Biochemist: The target is 6,7-dimethyl-8-ribityllumazine synthase, and the binder is an antibody Fv. Residues are numbered sequentially along each chain.

Target sequence: MRFAIVRSRFNAPITQALLDGARRGFADAKIESDLVDDYEVPGAFELPVAALWLAQTKKYNAIVCLGCVVRGQTPHFEYVAREAARGIADVALRTGTPVMFGVLTTDTLEQAQARADAAGASASSHAEAQTRSNKGYEAAQSAVDMALLRRKFDI

Starting heavy and light chains: VH: QVQLVQSGAEVVKPGASVKVSCKASGYTFTRNFIHWVRQAPGQGLEWIGSIFPKYNYKNYAQKFQGRATLTVDTSISTAYMELSRLRSDDTAVYYCTRVKWLEFYITDVWGKGTTVTVSS VL: DIVMTQTPLSLSVTPGQPASISCKSSQSLFNLYGPAQLSWYLQKPGQSPQSLIYKISNRFSGVPDRFSGSGSGTDFTLKISRVEAEDVGVYYCGQIDESTLTFGSGTKVEIK

This is the structural model for those sequences.
């Protein structure tokens, strides 16, 4: 199975950590690293169109979109976040290719950092570990799950 | 007070490497960028690259790709810039500078510079 | 790659008179995700650069109010309302994005 990751450049320290998490997620799911292709876009608003282009190639079993939008960084927070979520879902429905929403939309940058940390690195608590879970890791695991589910339908 | 303290002047021969250090204090080292900028005698400012310590996220100017290596030691809040295969036109003052990512995303604190002289 | 073009390359000013420095980018610095990250720096003789202005028009702490920045799109300006002897040096504009920092060529300001 082959996968694509589309990462937004805006908030690069966070989105790079999400990318690293996603690659760990694919590796833990036994996907060879050369079967995962990386692509970059300016920001979360561009994720849907890039996902559409990749889905239209028919080369990918699932696509992971990674981004980070924090309230207060841009006056456009509300519609950037909403359009990214709506557009990503629309691409999946239109193309039949699973497209995972690995975009952080948070009130603070610290909240985004906590969601981009290594999963399970803290030994303090289950609730704290989930708060610090890597959204990119989770998205990659879900991408594999959705790709396998789709395969059951022989589509 | 936020400070960036750089290592002392270096005189090196062509073909060798140099490693400049930049020790940070007075702020959270891991959550801000360090950028490296150089200035040859009589010339303007030239960007070399950047590093974000927490995620080891690095970028290099195309001119320095393959020659410059940026690293950090978070235990002592220190960033390093190594430049290999030195030439005479690498003679410059090398600066580290902090970029506050969270609030301004611009350069706000500069080191005093490290003079590197490449002499045959 | 964004190119930052400064004019003039040098400027000779009578003390107490205004000065104006232009910085033009090769492409719009418009950013859907935030304000343009256009900054101004001063390098006094024999010193490291110091930051003056961030986000086009915001002064850093300790920067006198005679310094002001303005502009949008591709065209940006630093103004000094009354040049003083301590203002001599080379002024740089700079653009920073998520991963790169690009400088203009510099404008040398001297006192007549």
């Amino acid at each position: 199975m082959r996968f694509a990751i589309v990462r937004s450049r805006f908030n690069a320290p966070i989105t790079q950590a999400l990318l690293d998490g996603a690659r760990r997620g694919f590796a833990d799911a036994k996907i060879e690293s050369d079967l995962v292709d990386d692509y970059e876009v300016p920001g979360a608003f561009e994720l849907p169109v890039a996902a559409l282009w990749l889905a239209q190639t028919k080369k990918y079993n699932a696509i992971v979109c990674l981004g980070c939008v924090v309230r207060g960084q841009t006056p456009h927070f509300e519609y950037v976040a909403r359009e990214a979520a709506r557009g990503i879902a629309d691409v999946a429905l239109r193309t039949g290719t699973p497209v995972m929403f690995g975009v952080l939309t948070t009130d603070t940058l610290e909240q985004a950092q906590a969601r981009a940390d290594a999963a399970g690195a803290s030994a303090s608590s289950h609730a704290e570990a989930q708060t610090r879970s890597n959204k990119g890791y989770e998205a990659a695991q879900s991408a594999v799950d959705m790709a396998l589910l789709r395969r059951k339908f022989d589509i | 007070q936020v400070q960036l303290v750089q290592s002392g002047a270096e005189v090196v021969k062509p073909g060798a490497s140099v490693k400049v250090s930049c020790k940070a204090s007075g702020y959270t080292f891991t959550r801000n960028f360090i950028h490296w900028v150089r200035q040859a005698p009589g010339q303007g400012l030239e960007w070399i690259g950047s590093i974000f310590p927490k995620y080891n996220y690095k970028n290099y100017a195309q001119k320095f790709q393959g020659r410059a290596t940026l690293t950090v030691d978070t235990s002592i809040s220190t960033a390093y810039m190594e430049l290999s295969r030195l030439r005479s036109d690498d003679t410059a003052v090398y600066y580290c500078t902090r970029v506050k990512w969270l609030e301004f995303y611009i350069t706000d604190v500069w080191g005093k510079g490290t003079t590197v002289t490449v002499s045959s | 790659d964004i190119v930052m073009t400064q004019t003039p390359l040098s400027l000779s000013v009578t003390p107490g008179q205004p000065a104006s420095i232009s910085c033009k980018s090769s492409q719009s610095l418009f950013n859907l995700y935030g304000p343009a990250q256009l900054s101004w720096y001063l390098q006094k003789p024999g010193q490291s650069p110091q930051s003056l202005i961030y986000k086009i028009s915001n002064r850093f702490s300790g920067v006198p109010d005679r310094f002001s920045g303005s502009g949008s799109g591709t065209d940006f300006t630093l103004k000094i309302s009354r040049v003083e002897a301590e203002d001599v040096g080379v002024y740089y504009c700079g653009q920073i994005d998520e991963s790169t920092l690009t400088f203009g060529s510099g404008t040398k300001v001297e006192i007549k």

Structural biologist: All structures here are computed models, and whether a change strengthens, weakens or maintains binding was also judged by computation, not measured.

Biochemist: Rate heavy Tyr57 to Phe in CDR-H2 with light Glu98 to Ile in CDR-L3: predicted to help, hurt, or neutral?

Structural biologist: Predicted to hurt, by a large margin, so the parent stays. In the parent, heavy Tyr57 lies against target Ala12 and Gln16, while the light Glu98 side chain hydrogen-bonds to the backbone of target Asn11 and touches Ala12. The new design has no reliable placement at either position. Isoleucine cannot make glutamate's hydrogen bond, which may contribute, but the two changes can't be separated.

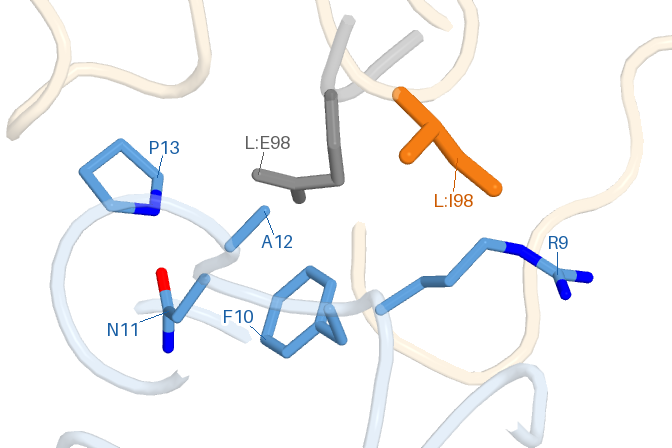
Light Glu98 to Ile near target Arg9, Asn11 and Ala12, with the old side chain gray, the new one orange and the target blue. Here and below, any dashes link polar atoms that lie close in one sampled model; the text follows the consensus of the predictions, so the two can differ.

Biochemist: Does the design with heavy Lys54 to Arg and heavy Tyr55 to Phe, both in CDR-H2, bind less well than the parent in the predictions?

Structural biologist: No, it is predicted to bind better, and it becomes the parent. Lys54 forms a salt bridge with target Asp117; Arg54 keeps it and adds packing and a hydrogen bond to Gln113. Tyr55 sits on target Pro13 and Ala17, and Phe55 also reaches Gln113 and Ala116. Heavy Tyr57 gains Pro13. The broader contact probably helps, though the pair was tested only together.

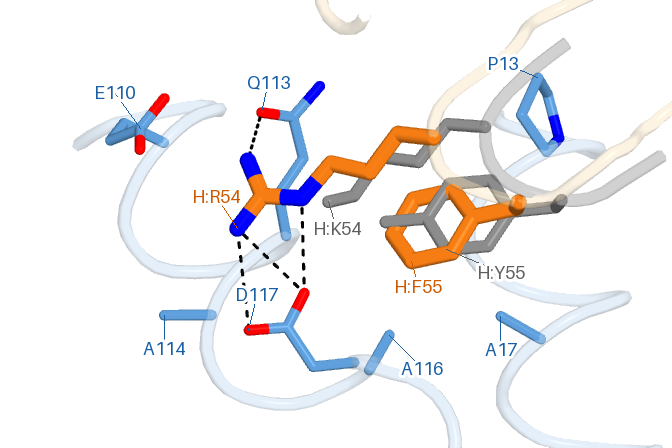
Heavy Lys54 to Arg and Tyr55 to Phe, with target Pro13, Ala17, Gln113 and Asp117.

Biochemist: I'd like to know whether heavy Phe55 to Leu plus heavy Tyr57 to Arg tends to improve or spoil predicted binding.

Structural biologist: It tends to spoil it, severely, in the predictions; the parent is kept. Phe55 covers Pro13, Ala17, Gln113 and Ala116 on the target, and Tyr57 covers Ala12, Pro13 and Gln16. With Leu55 and Arg57, the model finds no dependable pose. One plausible reason is that both aromatic rings are gone from a patch rich in alanine and proline.

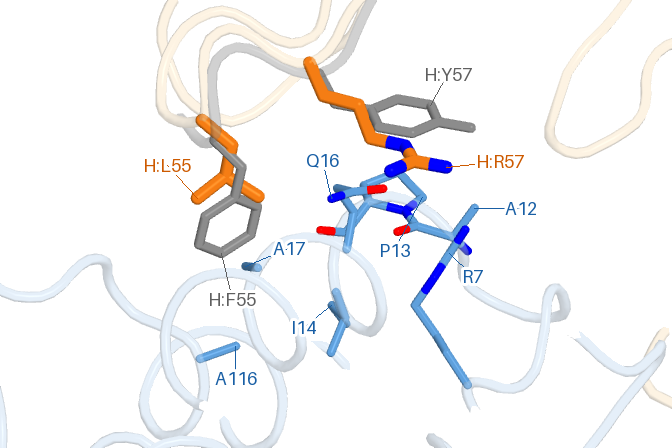
Heavy Phe55 to Leu and Tyr57 to Arg, laid onto the earlier design's pose beside target Ala12, Pro13, Gln16 and Ala17.

Biochemist: Rate heavy Tyr57 to Asp with light Tyr33 to Lys in CDR-L1: predicted to help, hurt, or neutral?

Structural biologist: Predicted to hurt, again by a large margin, and the parent stands. Light Tyr33 nestles among target Phe10, Gly43, Phe45 and Val80, and its side chain hydrogen-bonds to Glu46 and the backbone of Phe45. Neither new residue can be placed with confidence. Lysine is oppositely charged to Glu46, but it lacks a ring for the nonpolar surroundings, which may matter more.

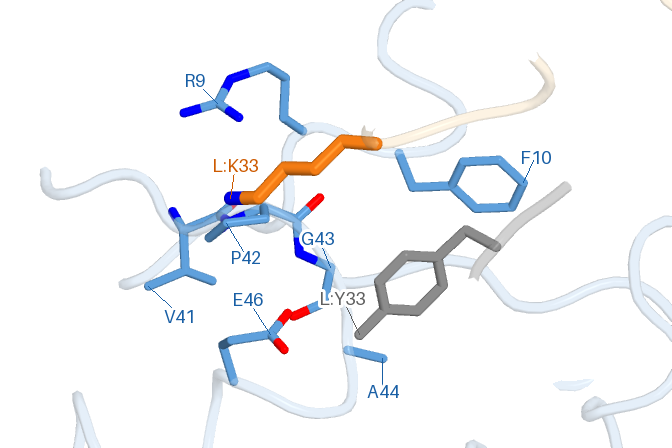
Light Tyr33 to Lys, laid onto the earlier design's pose near target Phe10, Gly43 and Glu46.

Biochemist: Does the design with heavy Tyr57 to Leu and light Tyr33 to Gln bind less well than the parent in the predictions?

Structural biologist: Yes, less well by prediction, though not drastically; the parent remains. Leu57 retains Tyr57's contacts with target Ala12, Pro13 and Gln16. Gln33 keeps only faint contact with Phe10, Pro42, Gly43 and Glu46, losing both side-chain hydrogen bonds. Heavy Phe55 also leaves Gln113 and Ala116. The contacts point towards the light-chain change, but don't prove it.

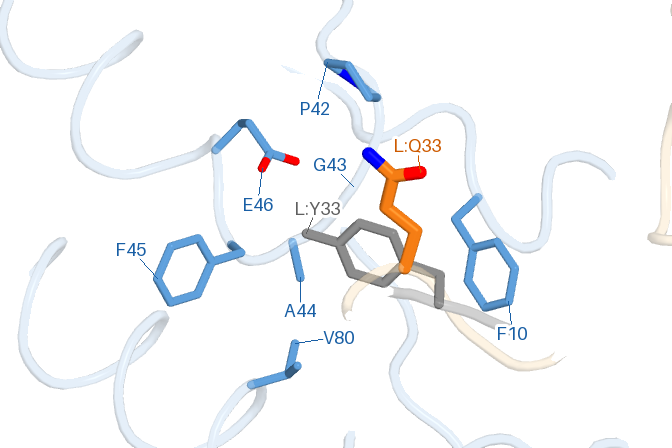
Light Tyr33 to Gln, with target Phe10, Gly43, Phe45 and Glu46.

Biochemist: I'd like to know whether heavy Phe33 to Thr in CDR-H1 plus heavy Phe55 to Asp tends to improve or spoil predicted binding.

Structural biologist: It tends to spoil it, and the predicted loss is large; the parent carries on. Phe33 rests on target Pro13, which Phe55 also covers along with Ala17, Gln113 and Ala116. No trustworthy pose survives the double change. Aspartate is charged and small, a likely poor substitute for a ring on this surface, but threonine's share is unknown.

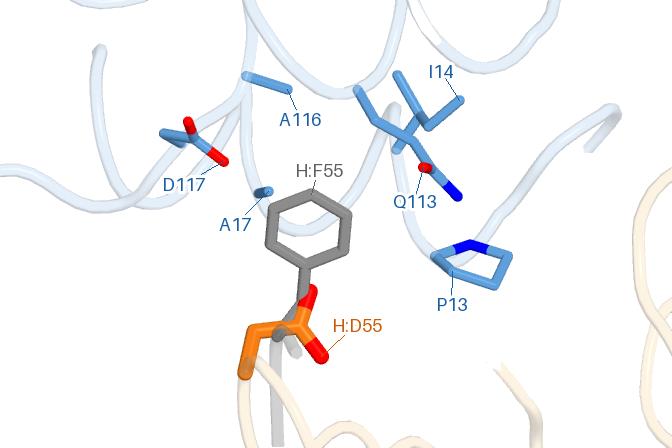
Heavy Phe55 to Asp, laid onto the earlier design's pose near target Pro13, Ala17, Gln113 and Asp117.

Biochemist: Rate heavy Tyr57 to Glu with light Tyr33 to Trp: predicted to help, hurt, or neutral?

Structural biologist: Predicted to hurt, heavily, so the parent is unchanged. The parent's Tyr57 touches target Ala12, Pro13 and Gln16; its light Tyr33 combines ring packing with hydrogen bonds to Glu46 and the Phe45 backbone. Both placements become unreliable. A negative charge at heavy 57 probably suits the alanine and proline poorly, while tryptophan's effect can't be isolated.

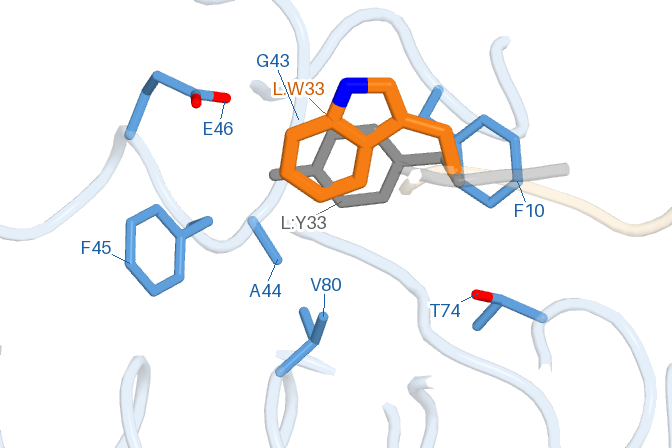
Light Tyr33 to Trp, with target Phe10, Phe45, Glu46 and Val80.

Biochemist: Does the design with heavy Arg31 to Phe in CDR-H1 and heavy Phe55 to Tyr bind less well than the parent in the predictions?

Structural biologist: Yes, it is predicted to bind less well, and the parent stays. Arg31 forms a salt bridge with target Glu110; Phe31 can only pack, here against Gln113. Tyr55 stays on Pro13 and Ala17 and gains Ile14, but loses Gln113 and Ala116. Arg54 also drops its hydrogen bond to Gln113. The lost charge pairing is a reasonable suspect, not an established cause.

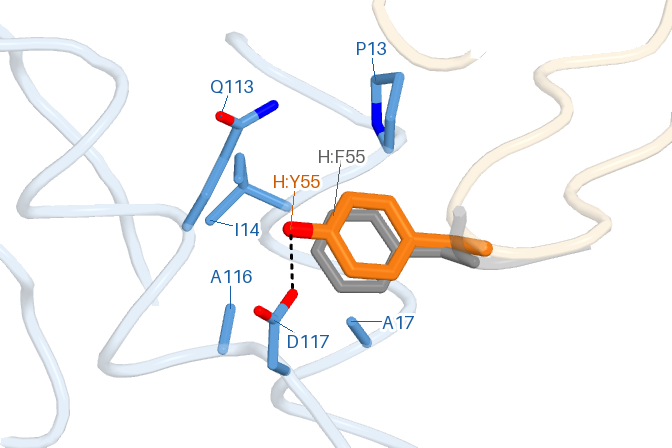
Heavy Phe55 to Tyr, with target Pro13, Ile14, Gln113 and Ala116.

Biochemist: I'd like to know whether heavy Trp101 to Tyr in CDR-H3 plus light Leu32 to Phe in CDR-L1 tends to improve or spoil predicted binding.

Structural biologist: It tends to improve it, according to the predictions, and this design is the new parent. Trp101 packs against target Asn11, Pro13, Ile14 and Leu109. Tyr101 keeps the last three and hydrogen-bonds to Asn11, a polar contact that may help. Light Phe32 keeps His76 but gives up Phe45, Val80 and a backbone hydrogen bond to Thr74, so its contribution is unclear.

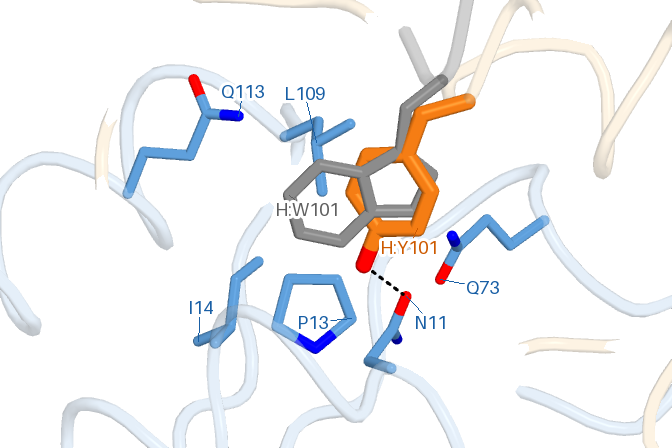
Heavy Trp101 to Tyr, with target Asn11, Pro13, Ile14 and Leu109.

Biochemist: Rate heavy Leu102 to Ser with heavy Phe104 to Met, both in CDR-H3: predicted to help, hurt, or neutral?

Structural biologist: Predicted to help, and both changes pass into the parent. Leu102 packs on target Leu109, whereas Ser102 only grazes it. Met104 holds the same neighbours as Phe104, Phe10 and Gln73. Arg54 loses its hydrogen bond to Gln113. Nothing in these contacts explains the gain.

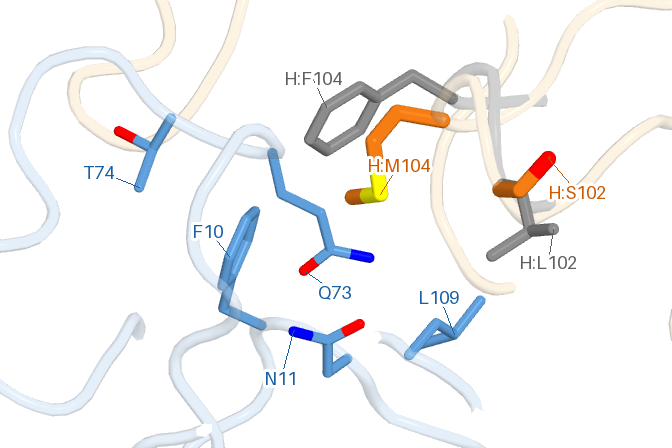
Heavy Leu102 to Ser and Phe104 to Met, with target Phe10, Gln73 and Leu109.

Biochemist: Does the design with heavy Phe52 to Leu in CDR-H2 and light Tyr33 to Trp bind less well than the parent in the predictions?

Structural biologist: Yes, far less well by prediction; the parent holds. Leu52 still rests on target Pro13, as Phe52 does. Trp33 keeps much of the packing, including Phe10, Phe45 and Val80, and the backbone hydrogen bond to Thr74. It loses the side-chain hydrogen bonds to Glu46 and the Phe45 backbone. Those losses may matter, though Leu52 can't be ruled out.

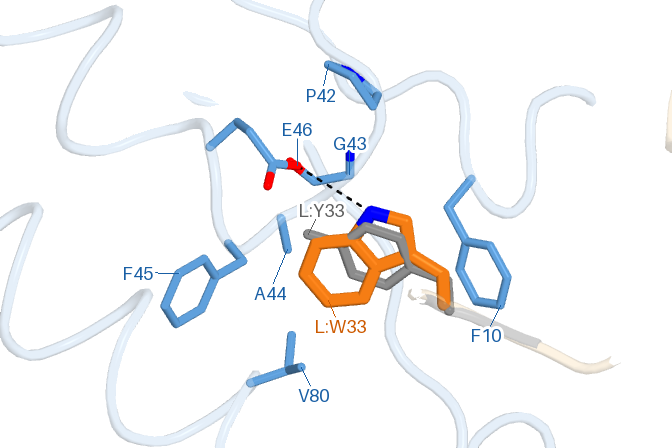
Light Tyr33 to Trp, with target Phe10, Ala44, Phe45 and Glu46.

Biochemist: I'd like to know whether heavy Phe52 to Leu plus light Tyr33 to Phe tends to improve or spoil predicted binding.

Structural biologist: It tends to spoil it, with a large predicted drop, and the parent is retained. Leu52 again stays on target Pro13. Phe33 lacks tyrosine's hydroxyl, and the hydrogen bonds to Glu46 and the Phe45 backbone vanish. So does the backbone bond to Thr74, leaving packing on Phe10 and Thr74. Losing the hydroxyl is a likely factor, but Leu52 is present here too.

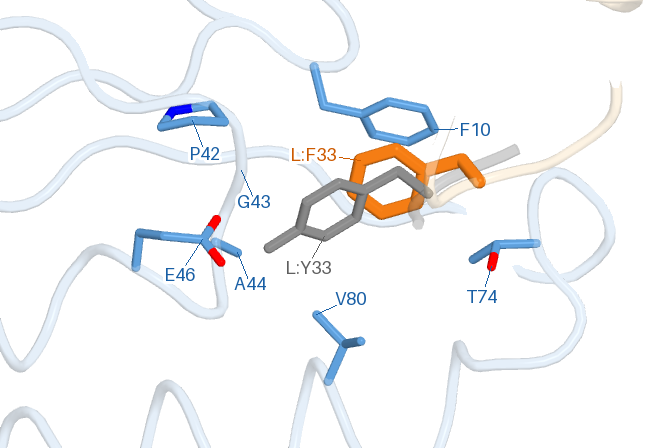
Light Tyr33 to Phe, with target Phe10, Gly43, Glu46 and Thr74.

Biochemist: Rate heavy Phe55 to Tyr with heavy Tyr105 to Ile in CDR-H3: predicted to help, hurt, or neutral?

Structural biologist: Predicted to hurt, so the parent remains. Tyr55 keeps most of Phe55's packing, loses target Asp117, and gains a side-chain hydrogen bond to the Gln113 backbone. Tyr105 has only marginal contact with Asn11 and Pro13, and Ile105 has no lasting contact. Met104 also leaves Phe10 and Gln73. The extra hydrogen bond evidently doesn't offset the combined losses.

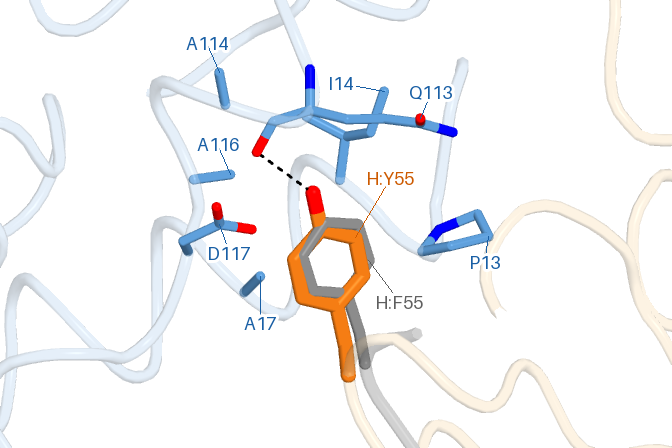
Heavy Phe55 to Tyr, with target Pro13, Ala17, Gln113 and Asp117.

Biochemist: Does the design with heavy Phe55 to Met and light Tyr33 to His bind less well than the parent in the predictions?

Structural biologist: Yes, much less well by prediction, and the parent stays. Met55 keeps target Pro13, Gln113 and Ala116 but loses Ile14, Ala17 and Asp117. His33 keeps a hydrogen bond to Glu46 and touches Phe10 and Gly43, yet loses Phe45, Val80 and the bond to Thr74. The smaller histidine ring may fill this pocket less well; the share due to Met55 is unresolved.

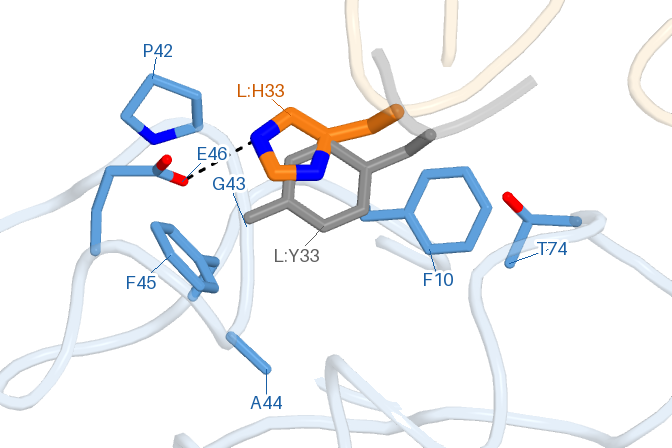
Light Tyr33 to His, with target Phe10, Gly43, Phe45 and Glu46.

Biochemist: I'd like to know whether heavy Arg54 to Thr plus heavy Tyr57 to Gln tends to improve or spoil predicted binding.

Structural biologist: It tends to spoil it, by a wide predicted margin, and the parent is kept. Arg54 packs on target Gln113 and forms a salt bridge with Asp117; short, uncharged Thr54 makes no stable contact. Gln57 gains a side-chain hydrogen bond to the Pro13 backbone but loses Ala12. Losing the salt bridge is the simplest explanation, though not an isolated one.

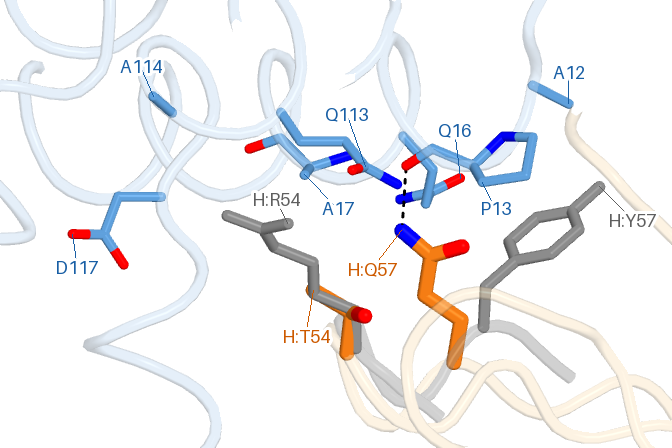
Heavy Arg54 to Thr and Tyr57 to Gln, with target Pro13, Gln16, Gln113 and Asp117.

Biochemist: Which design is the overall best?

Structural biologist: The parent with heavy Arg54, Phe55, Tyr101, Ser102 and Met104, and light Phe32. It is predicted to bind far better than the starting design.

Best heavy and light chains: VH: QVQLVQSGAEVVKPGASVKVSCKASGYTFTRNFIHWVRQAPGQGLEWIGSIFPRFNYKNYAQKFQGRATLTVDTSISTAYMELSRLRSDDTAVYYCTRVKYSEMYITDVWGKGTTVTVSS VL: DIVMTQTPLSLSVTPGQPASISCKSSQSLFNFYGPAQLSWYLQKPGQSPQSLIYKISNRFSGVPDRFSGSGSGTDFTLKISRVEAEDVGVYYCGQIDESTLTFGSGTKVEIK

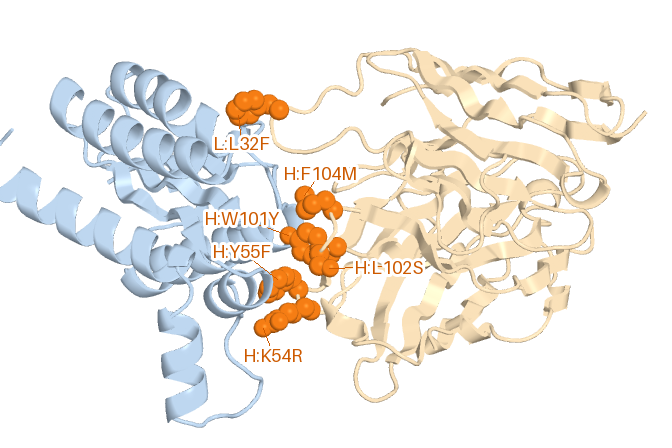
The whole complex, target pale blue and binder pale orange, with the side chains that differ from the start as orange spheres.

Biochemist: What does this target want from a binder?

Structural biologist: The predictions favor aromatic side chains over the target's Ala12, Pro13 and Ala17 surface. At heavy 55, phenylalanine looks best: tyrosine, leucine, methionine and aspartate all appear in weaker designs. Keep tyrosine at heavy 57, where leucine preserves the contacts but charged replacements accompany large losses. Keep phenylalanine at heavy 33 and 52 too, with less certainty.

Around that patch, charge should match charge. Heavy 54 wants a long, positive side chain for Asp117, with arginine favored over lysine, and heavy Arg31 can pair with Glu110. Light Glu98 is worth keeping near Asn11 and Arg9.

Light 33 wants tyrosine, which offers both a ring for Phe10, Phe45 and Val80 and a hydroxyl for hydrogen bonding. Lysine, glutamine, tryptophan, phenylalanine and histidine all occur in weaker designs. Tyrosine at heavy 101 is favored for Asn11, while the benefits of light Phe32, heavy Ser102 and heavy Met104 are less clear.

Avoid charge over the alanine and proline, and avoid trading away light Tyr33 or the salt bridge to Asp117. Because every change was tested in a pair, these are leanings, not proofs.